User: The target is a bacterial response regulatory domain-containing protein.

Target sequence: MGANPRNQELLSAFVQRMGYEAVRADDLDAVDDILDHRLNIKIALVDVTGFDQGVWQRCARLHGQGIPLLVISPKQSAAIRKMSFSHGAQAVLVKPLGMRELADMIHGFMQA

Starting minibinder: PPPPPKGKILIMMSDGETATDRRYARAFDAVERALRRLGLENNPEARDAALYLLAKAWLSSPDEDEQ

Predicted starting complex, target first:
Amino acid sequence: MGANPRNQELLSAFVQRMGYEAVRADDLDAVDDILDHRLNIKIALVDVTGFDQGVWQRCARLHGQGIPLLVISPKQSAAIRKMSFSHGAQAVLVKPLGMRELADMIHGFMQA
Amino acid sequence: PPPPPKGKILIMMSDGETATDRRYARAFDAVERALRRLGLENNPEARDAALYLLAKAWLSSPDEDEQ
């Protein structure tokens, strides 16, 4: 139903140990608030499962602000891939993610 | 590697549904219990270090649910 705070907290701990600041959005309204306040967001990591179709509007909004979007999916899905790329995602990452590959990807976007 | 740039990473994650996600949710709770038992529940450095190790294991786990 709601966002899983454990998964968000684990991913936050991962990126913080890389030296980056994480901003957590617990729901779609929080994404809107973050974008309205024009925080300096360099990349978004978004899991689209468990949210309603409004998640795609937020993906498009992120893309419209020039924020690269990485969609994280627990499994391969042609539907998720199509919706993600249609709404501006740079990549769809299917778990499990390699640690080095994820870190390299995040670092690359943060340095761009 | 160059120093990390300024800027923030937006994170939005749903609840996990795989057996791997459930296993690491249980491990997350066990880590928090251990921190409390050690008097470290309000030590952000200790908490972040422990959760970072869990995050590495979680992200590196295979797709199979029971690994």

Model: All structures and effects here are computer predictions, with no lab measurement behind them.

User: The first trial is M12F, in the binder's strand. M12 touches target A25, L28, V46 and F51, and its backbone pairs with L45 and D47. What happens?

Model: Predicted binding is stronger, so M12F enters the baseline. F12 keeps the backbone pairing and exchanges target F51 for D27, V31 and V55. The rigid ring probably fills this largely hydrophobic space better than a flexible methionine.

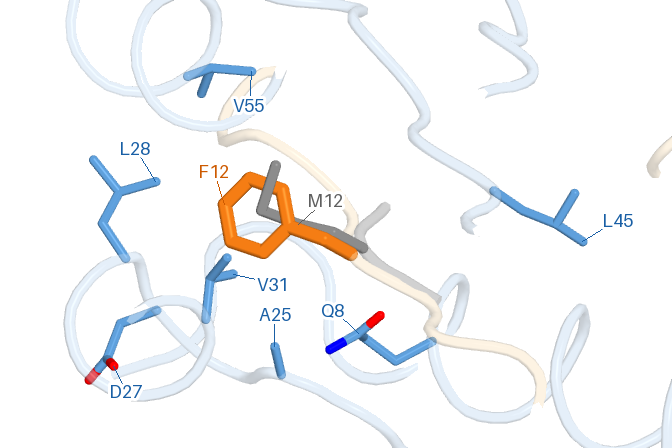
M12F near target L28, V31 and V55, with the old side chain gray, the new one orange and target residues blue. Dashes in these pictures mark polar contacts in a single prediction; the text goes by what most predictions agree on, which may be fewer bonds.

User: Binder D21, in the first helix, forms a salt bridge with target K95. What does D21E do?

Model: Computed binding goes down, and the baseline stays. The new residue cannot be placed reliably. Since the charge is unchanged, the salt bridge may depend on aspartate's shorter reach.

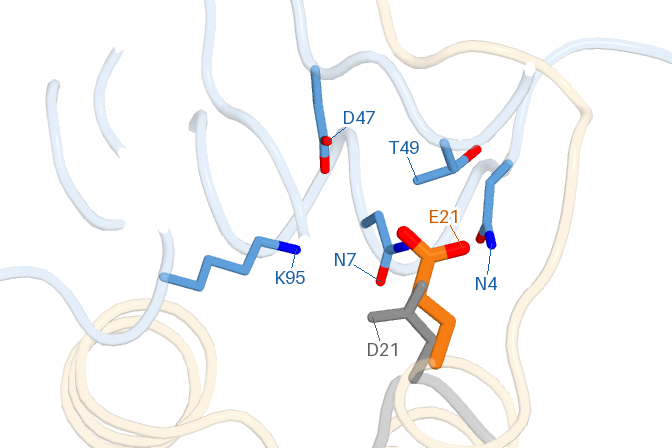
D21E with target N7, D47 and K95.

User: How about Y52Q, A55S, S60E and P62G together? In the binder's second helix, Y52 lies against target F14 and R17, A55 meets L10, and S60 grazes P96, L97 and M99. Loop residue P62 rests on target P96.

Model: The set is expected to reduce affinity and is dropped. Q52 retains target R17 but loses F14, as does binder K56. S55 still meets target L10, E60 reaches M99, and G62 only brushes K95 and P96. Uncovering hydrophobic F14 is a plausible cost, though no mutation can be singled out.

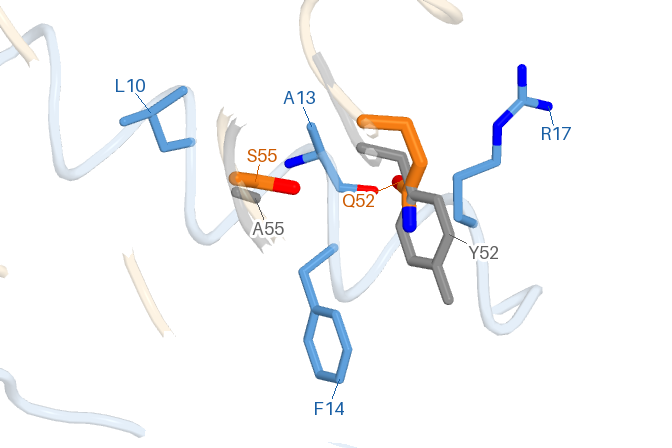
Y52Q and A55S with target L10, F14 and R17.

User: Binder L59, late in the second helix, contacts target F14, L97 and M99 and makes a backbone hydrogen bond with L97. Does L59V change things?

Model: Predicted binding is weaker, so leucine stays. The valine's position is uncertain. Being shorter and less suited to helices, it may fail to reach into this hydrophobic patch.

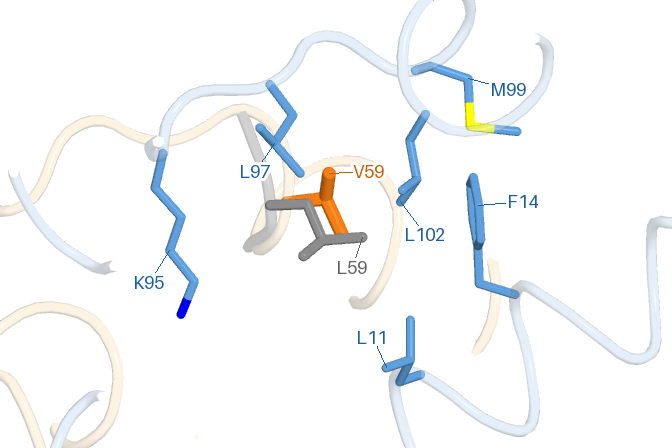
L59V with target F14, L97 and M99.

User: And L59Y, replacing that same leucine?

Model: This also lowers computed binding and is set aside. Y59 touches target L97 and M99, but the F14 contact and the backbone bond are gone. With both a smaller and a larger residue faring worse, the site seems to prefer leucine's shape.

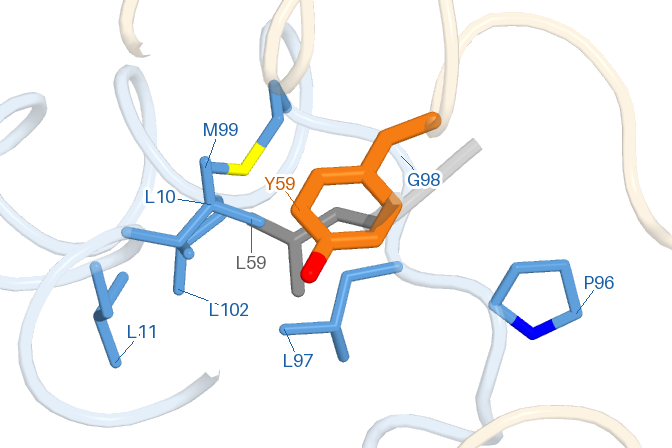
L59Y with target L97, M99 and L102.

User: What about P62I, where the binder's loop rests on target P96?

Model: Predicted binding weakens, and the baseline holds. I62 still touches target P96, but binder L59 loses its packing with L97, and binder D63 leaves target P74. The branched side chain may unsettle its neighbors.

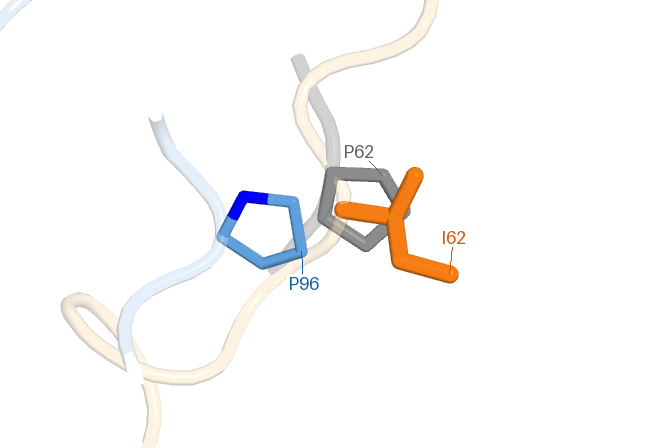
P62I beside target P96.

User: Binder A55 touches target L10 from the second helix. How does A55M fare?

Model: It is expected to reduce affinity, so it is not kept. M55 reaches target F14 and M99 as well as L10, but binder Y52 loses F14. The added bulk seems to compete for a surface that is already covered.

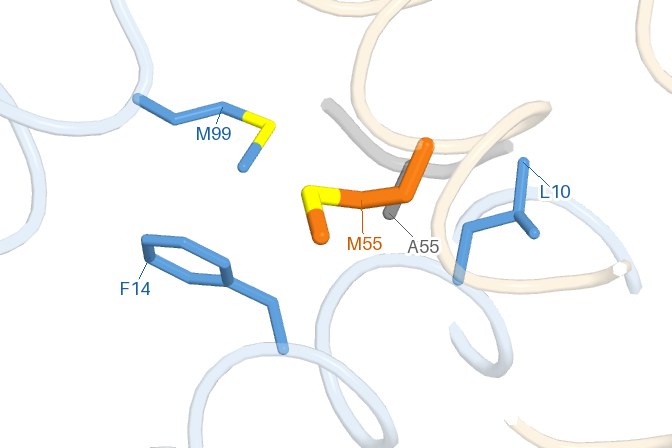
A55M with target L10, F14 and M99.

User: And A55I, at the same contact with target L10?

Model: Computed binding falls here too, and alanine remains. I55 touches target L10 and F14, while binder Y52 and K56 both lose F14. As with methionine, a larger residue appears to displace its neighbors.

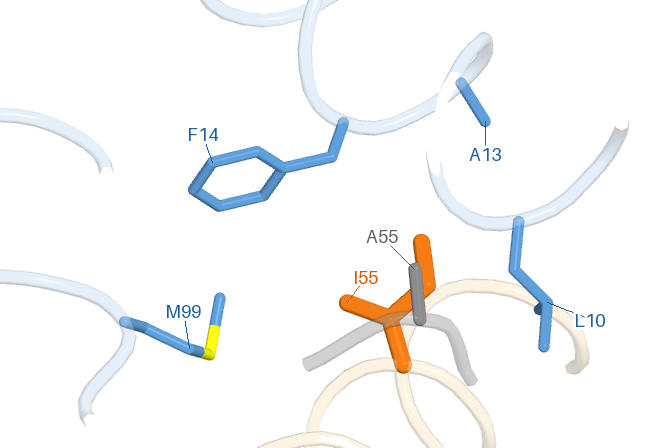
A55I with target L10, A13 and F14.

User: Binder S60 ends the second helix, just brushing target P96, L97 and M99. What follows from S60P?

Model: Weaker predicted binding, with the baseline unchanged. No dependable placement emerges for the proline. It lacks a backbone NH and could distort the helix beside binder L59.

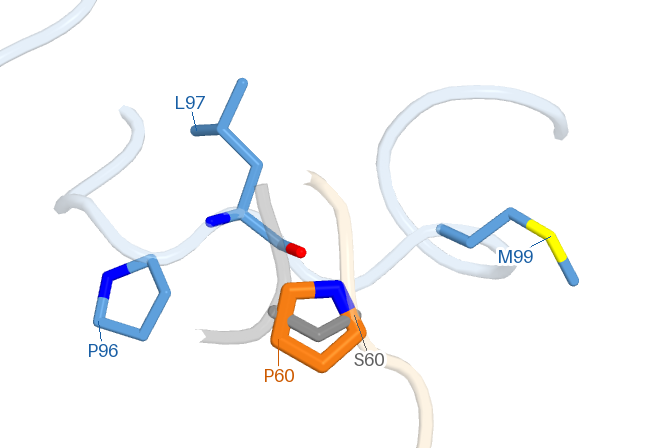
S60P near target P96, L97 and M99.

User: Binder L51, also in the second helix, leans on target L10. What is the effect of L51V?

Model: Computed binding is about the same, and the baseline keeps leucine. V51 makes only glancing contact with target L10 and A13, which suggests that close packing here contributes little.

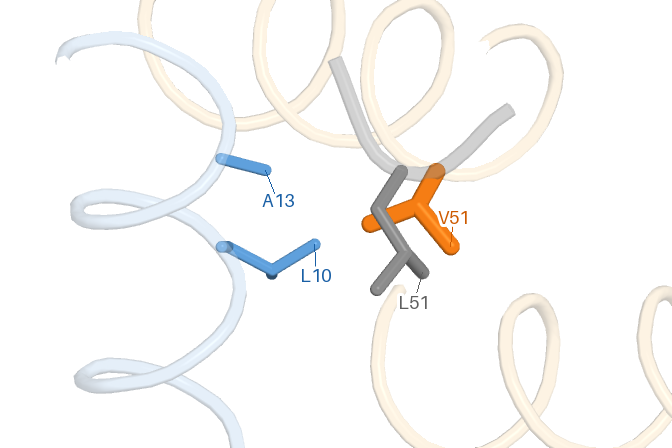
L51V with target L10 and A13.

User: Next come K8R, S14T, D29V and S60V together. Binder K8 forms a salt bridge with target E21, touches V23 and pairs by backbone with N40 and K42. Binder S14 hydrogen-bonds to target D47 and T49 and touches V48. Binder D29 forms a salt bridge with target R6, and S60 skims the P96 region.

Model: Predicted binding is weaker, and none is carried forward. All the new residues have uncertain positions. Valine cannot pair with target R6, and threonine may crowd the loop after the binder's strand, but these effects cannot be separated.

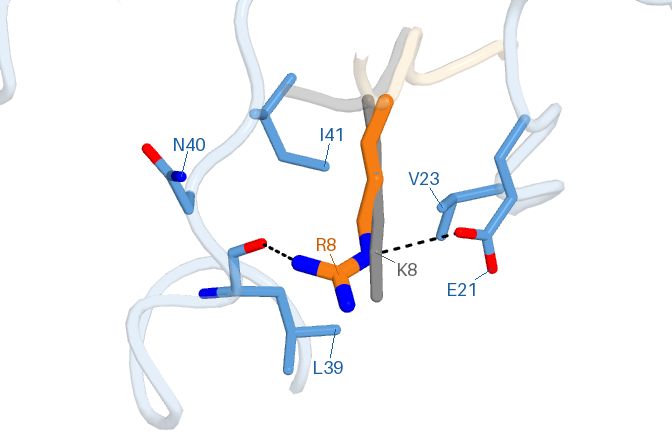
K8R with target E21, V23 and N40.

User: What about L54F? Binder L54, in the second helix, sits against target L10.

Model: Computed binding drops, so L54 stays. The ring has no reliable pose, so contacts offer no explanation. It may be too bulky for the space beside the target's helix.

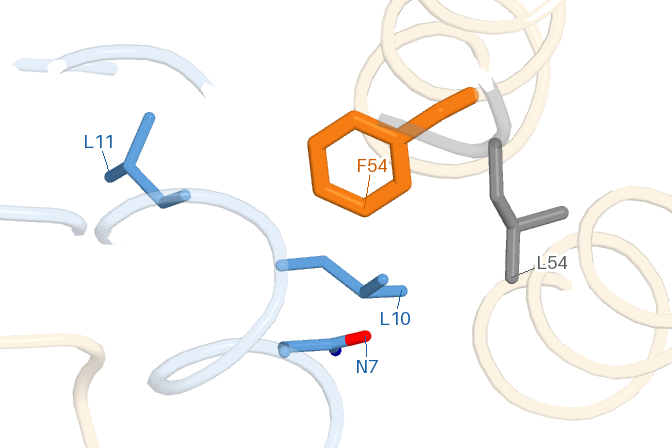
L54F with target N7, L10 and L11.

User: Binder M13, in the strand, touches target N7, Q8 and D47, with a backbone hydrogen bond to Q8. What does M13F do?

Model: Predicted binding is much stronger, and M13F joins the baseline. F13 touches the same target residues plus L11, though without the hydrogen bond. Binder F12 shifts from target A25, D27 and L28 toward R58 and L62. The flat ring probably fits well against the target's first helix, and may reseat its neighbor too.

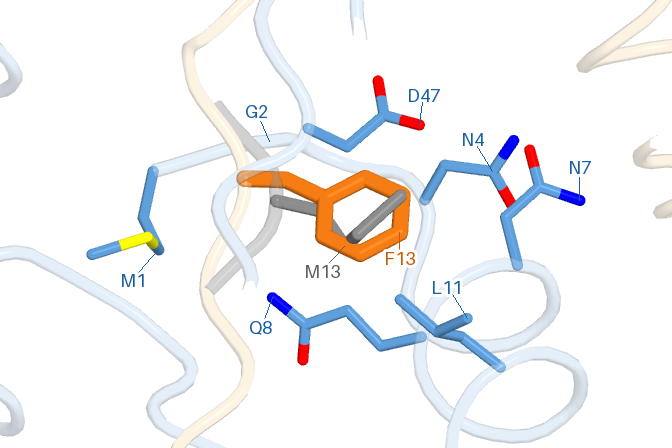
M13F with target N7, Q8, L11 and D47.

User: Now take F13L, S14N, R47F and S61V. Binder F13 contacts target N7, Q8, L11 and D47, while S14 hydrogen-bonds to D47 and T49 and touches V48 and V55. Binder R47 forms a salt bridge with target E9, and S61 grazes P96.

Model: Computed binding goes down sharply, and the set is discarded. None of the new side chains can be located with confidence. Losing the ring at position 13 and the charge at 47 could both matter, but neither is tested alone.

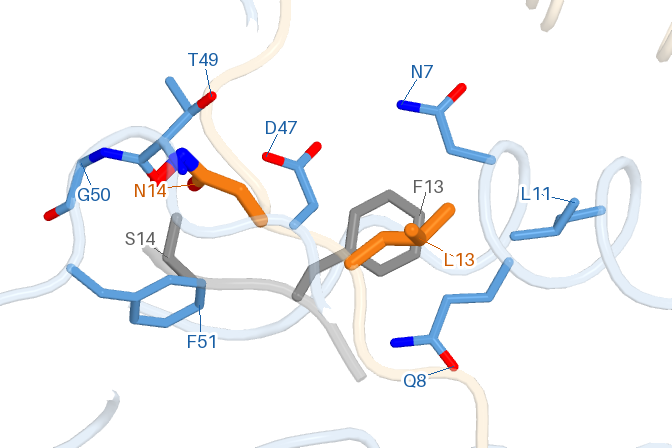
S14N and F13L with target N7, Q8, D47 and T49.

User: What of L10I, D15E, D48L and P62S? In the binder's strand, L10 touches target I41, A44 and L62 and pairs with I43 and L45. Binder D15 sits near the like-charged target D52, D48 has no steady contact, and P62 now only grazes target P96.

Model: Together they are expected to enhance affinity, and all enter the baseline. I10 keeps the pairing and exchanges target L62 for V31 and I34. E15 makes a backbone hydrogen bond with target G50, L48 lies against A13 and Q16, and S62 meets P96. Wider hydrophobic contact and less charge repulsion may both help, though the credit belongs to the group.

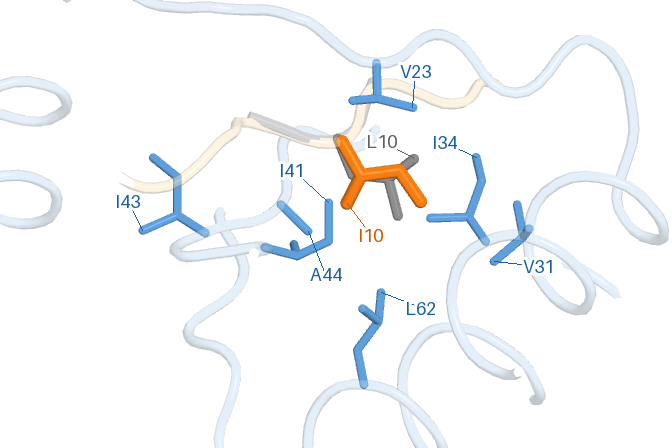
L10I with target V31, I34, I41 and A44.

User: Binder I11, in the strand, touches target L11 and S12, and its backbone bonds to Q8, V23 and A25. How does I11Y fare?

Model: Predicted binding is far weaker, so isoleucine stays. The tyrosine's placement is unresolved. Its large ring probably cannot fit beneath the target's helix without disturbing the strand pairing.

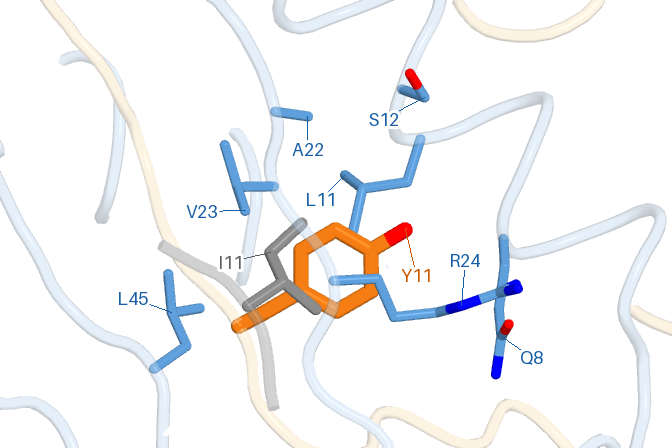
I11Y with target L11, S12 and V23.

User: Which design is best overall?

Model: The one carrying L10I, M12F, M13F, D15E, D48L and P62S. Its modelled interface is confident, and its predicted binding is much stronger than the starting design's.

Final sequence: PPPPPKGKIIIFFSEGETATDRRYARAFDAVERALRRLGLENNPEARLAALYLLAKAWLSSSDEDEQ

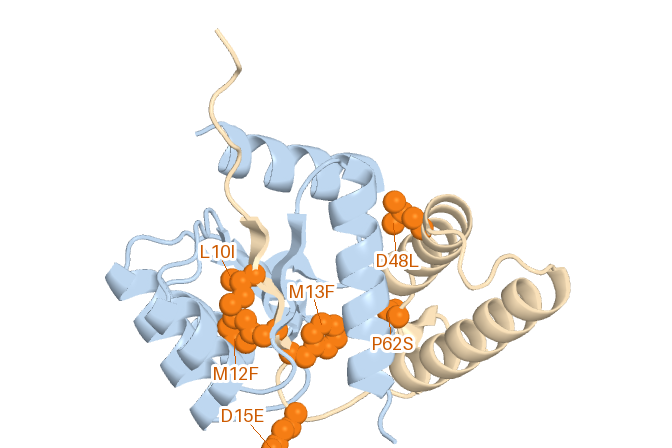
The final complex, with the target pale blue, the binder pale orange and the changed side chains as orange spheres.

User: What does this target want from a binder?

Model: The predictions favor a strand, binder residues 8 to 13, that pairs by backbone between two target segments, E21 to A25 and N40 to D47. Its side chains are mostly hydrophobic, with isoleucine at 9, 10 and 11 and phenylalanine at 12 and 13. Those rings are the improvements shown by single mutations, with the larger gain at 13, whereas tyrosine at 11 is strongly disfavored.

The binder's second helix covers target L10, F14 and M99. The predictions favor leucine at binder positions 54 and 59 and a small alanine at 55, which seems to leave room for Y52 and K56 to reach target F14. Position 51 tolerates valine. Leucine at 48 and glutamate at 15 are supported only as part of a group.

Around this core, the best design keeps salt bridges from binder K8, D21, D29 and R47 to target E21, K95, R6 and E9, respectively. It also keeps serine at 14, whose replacements appear only in weaker combinations. The predictions argue against lengthening D21, adding bulk at 54 or 55, putting valine or tyrosine at 59, and placing proline at 60 or isoleucine at 62.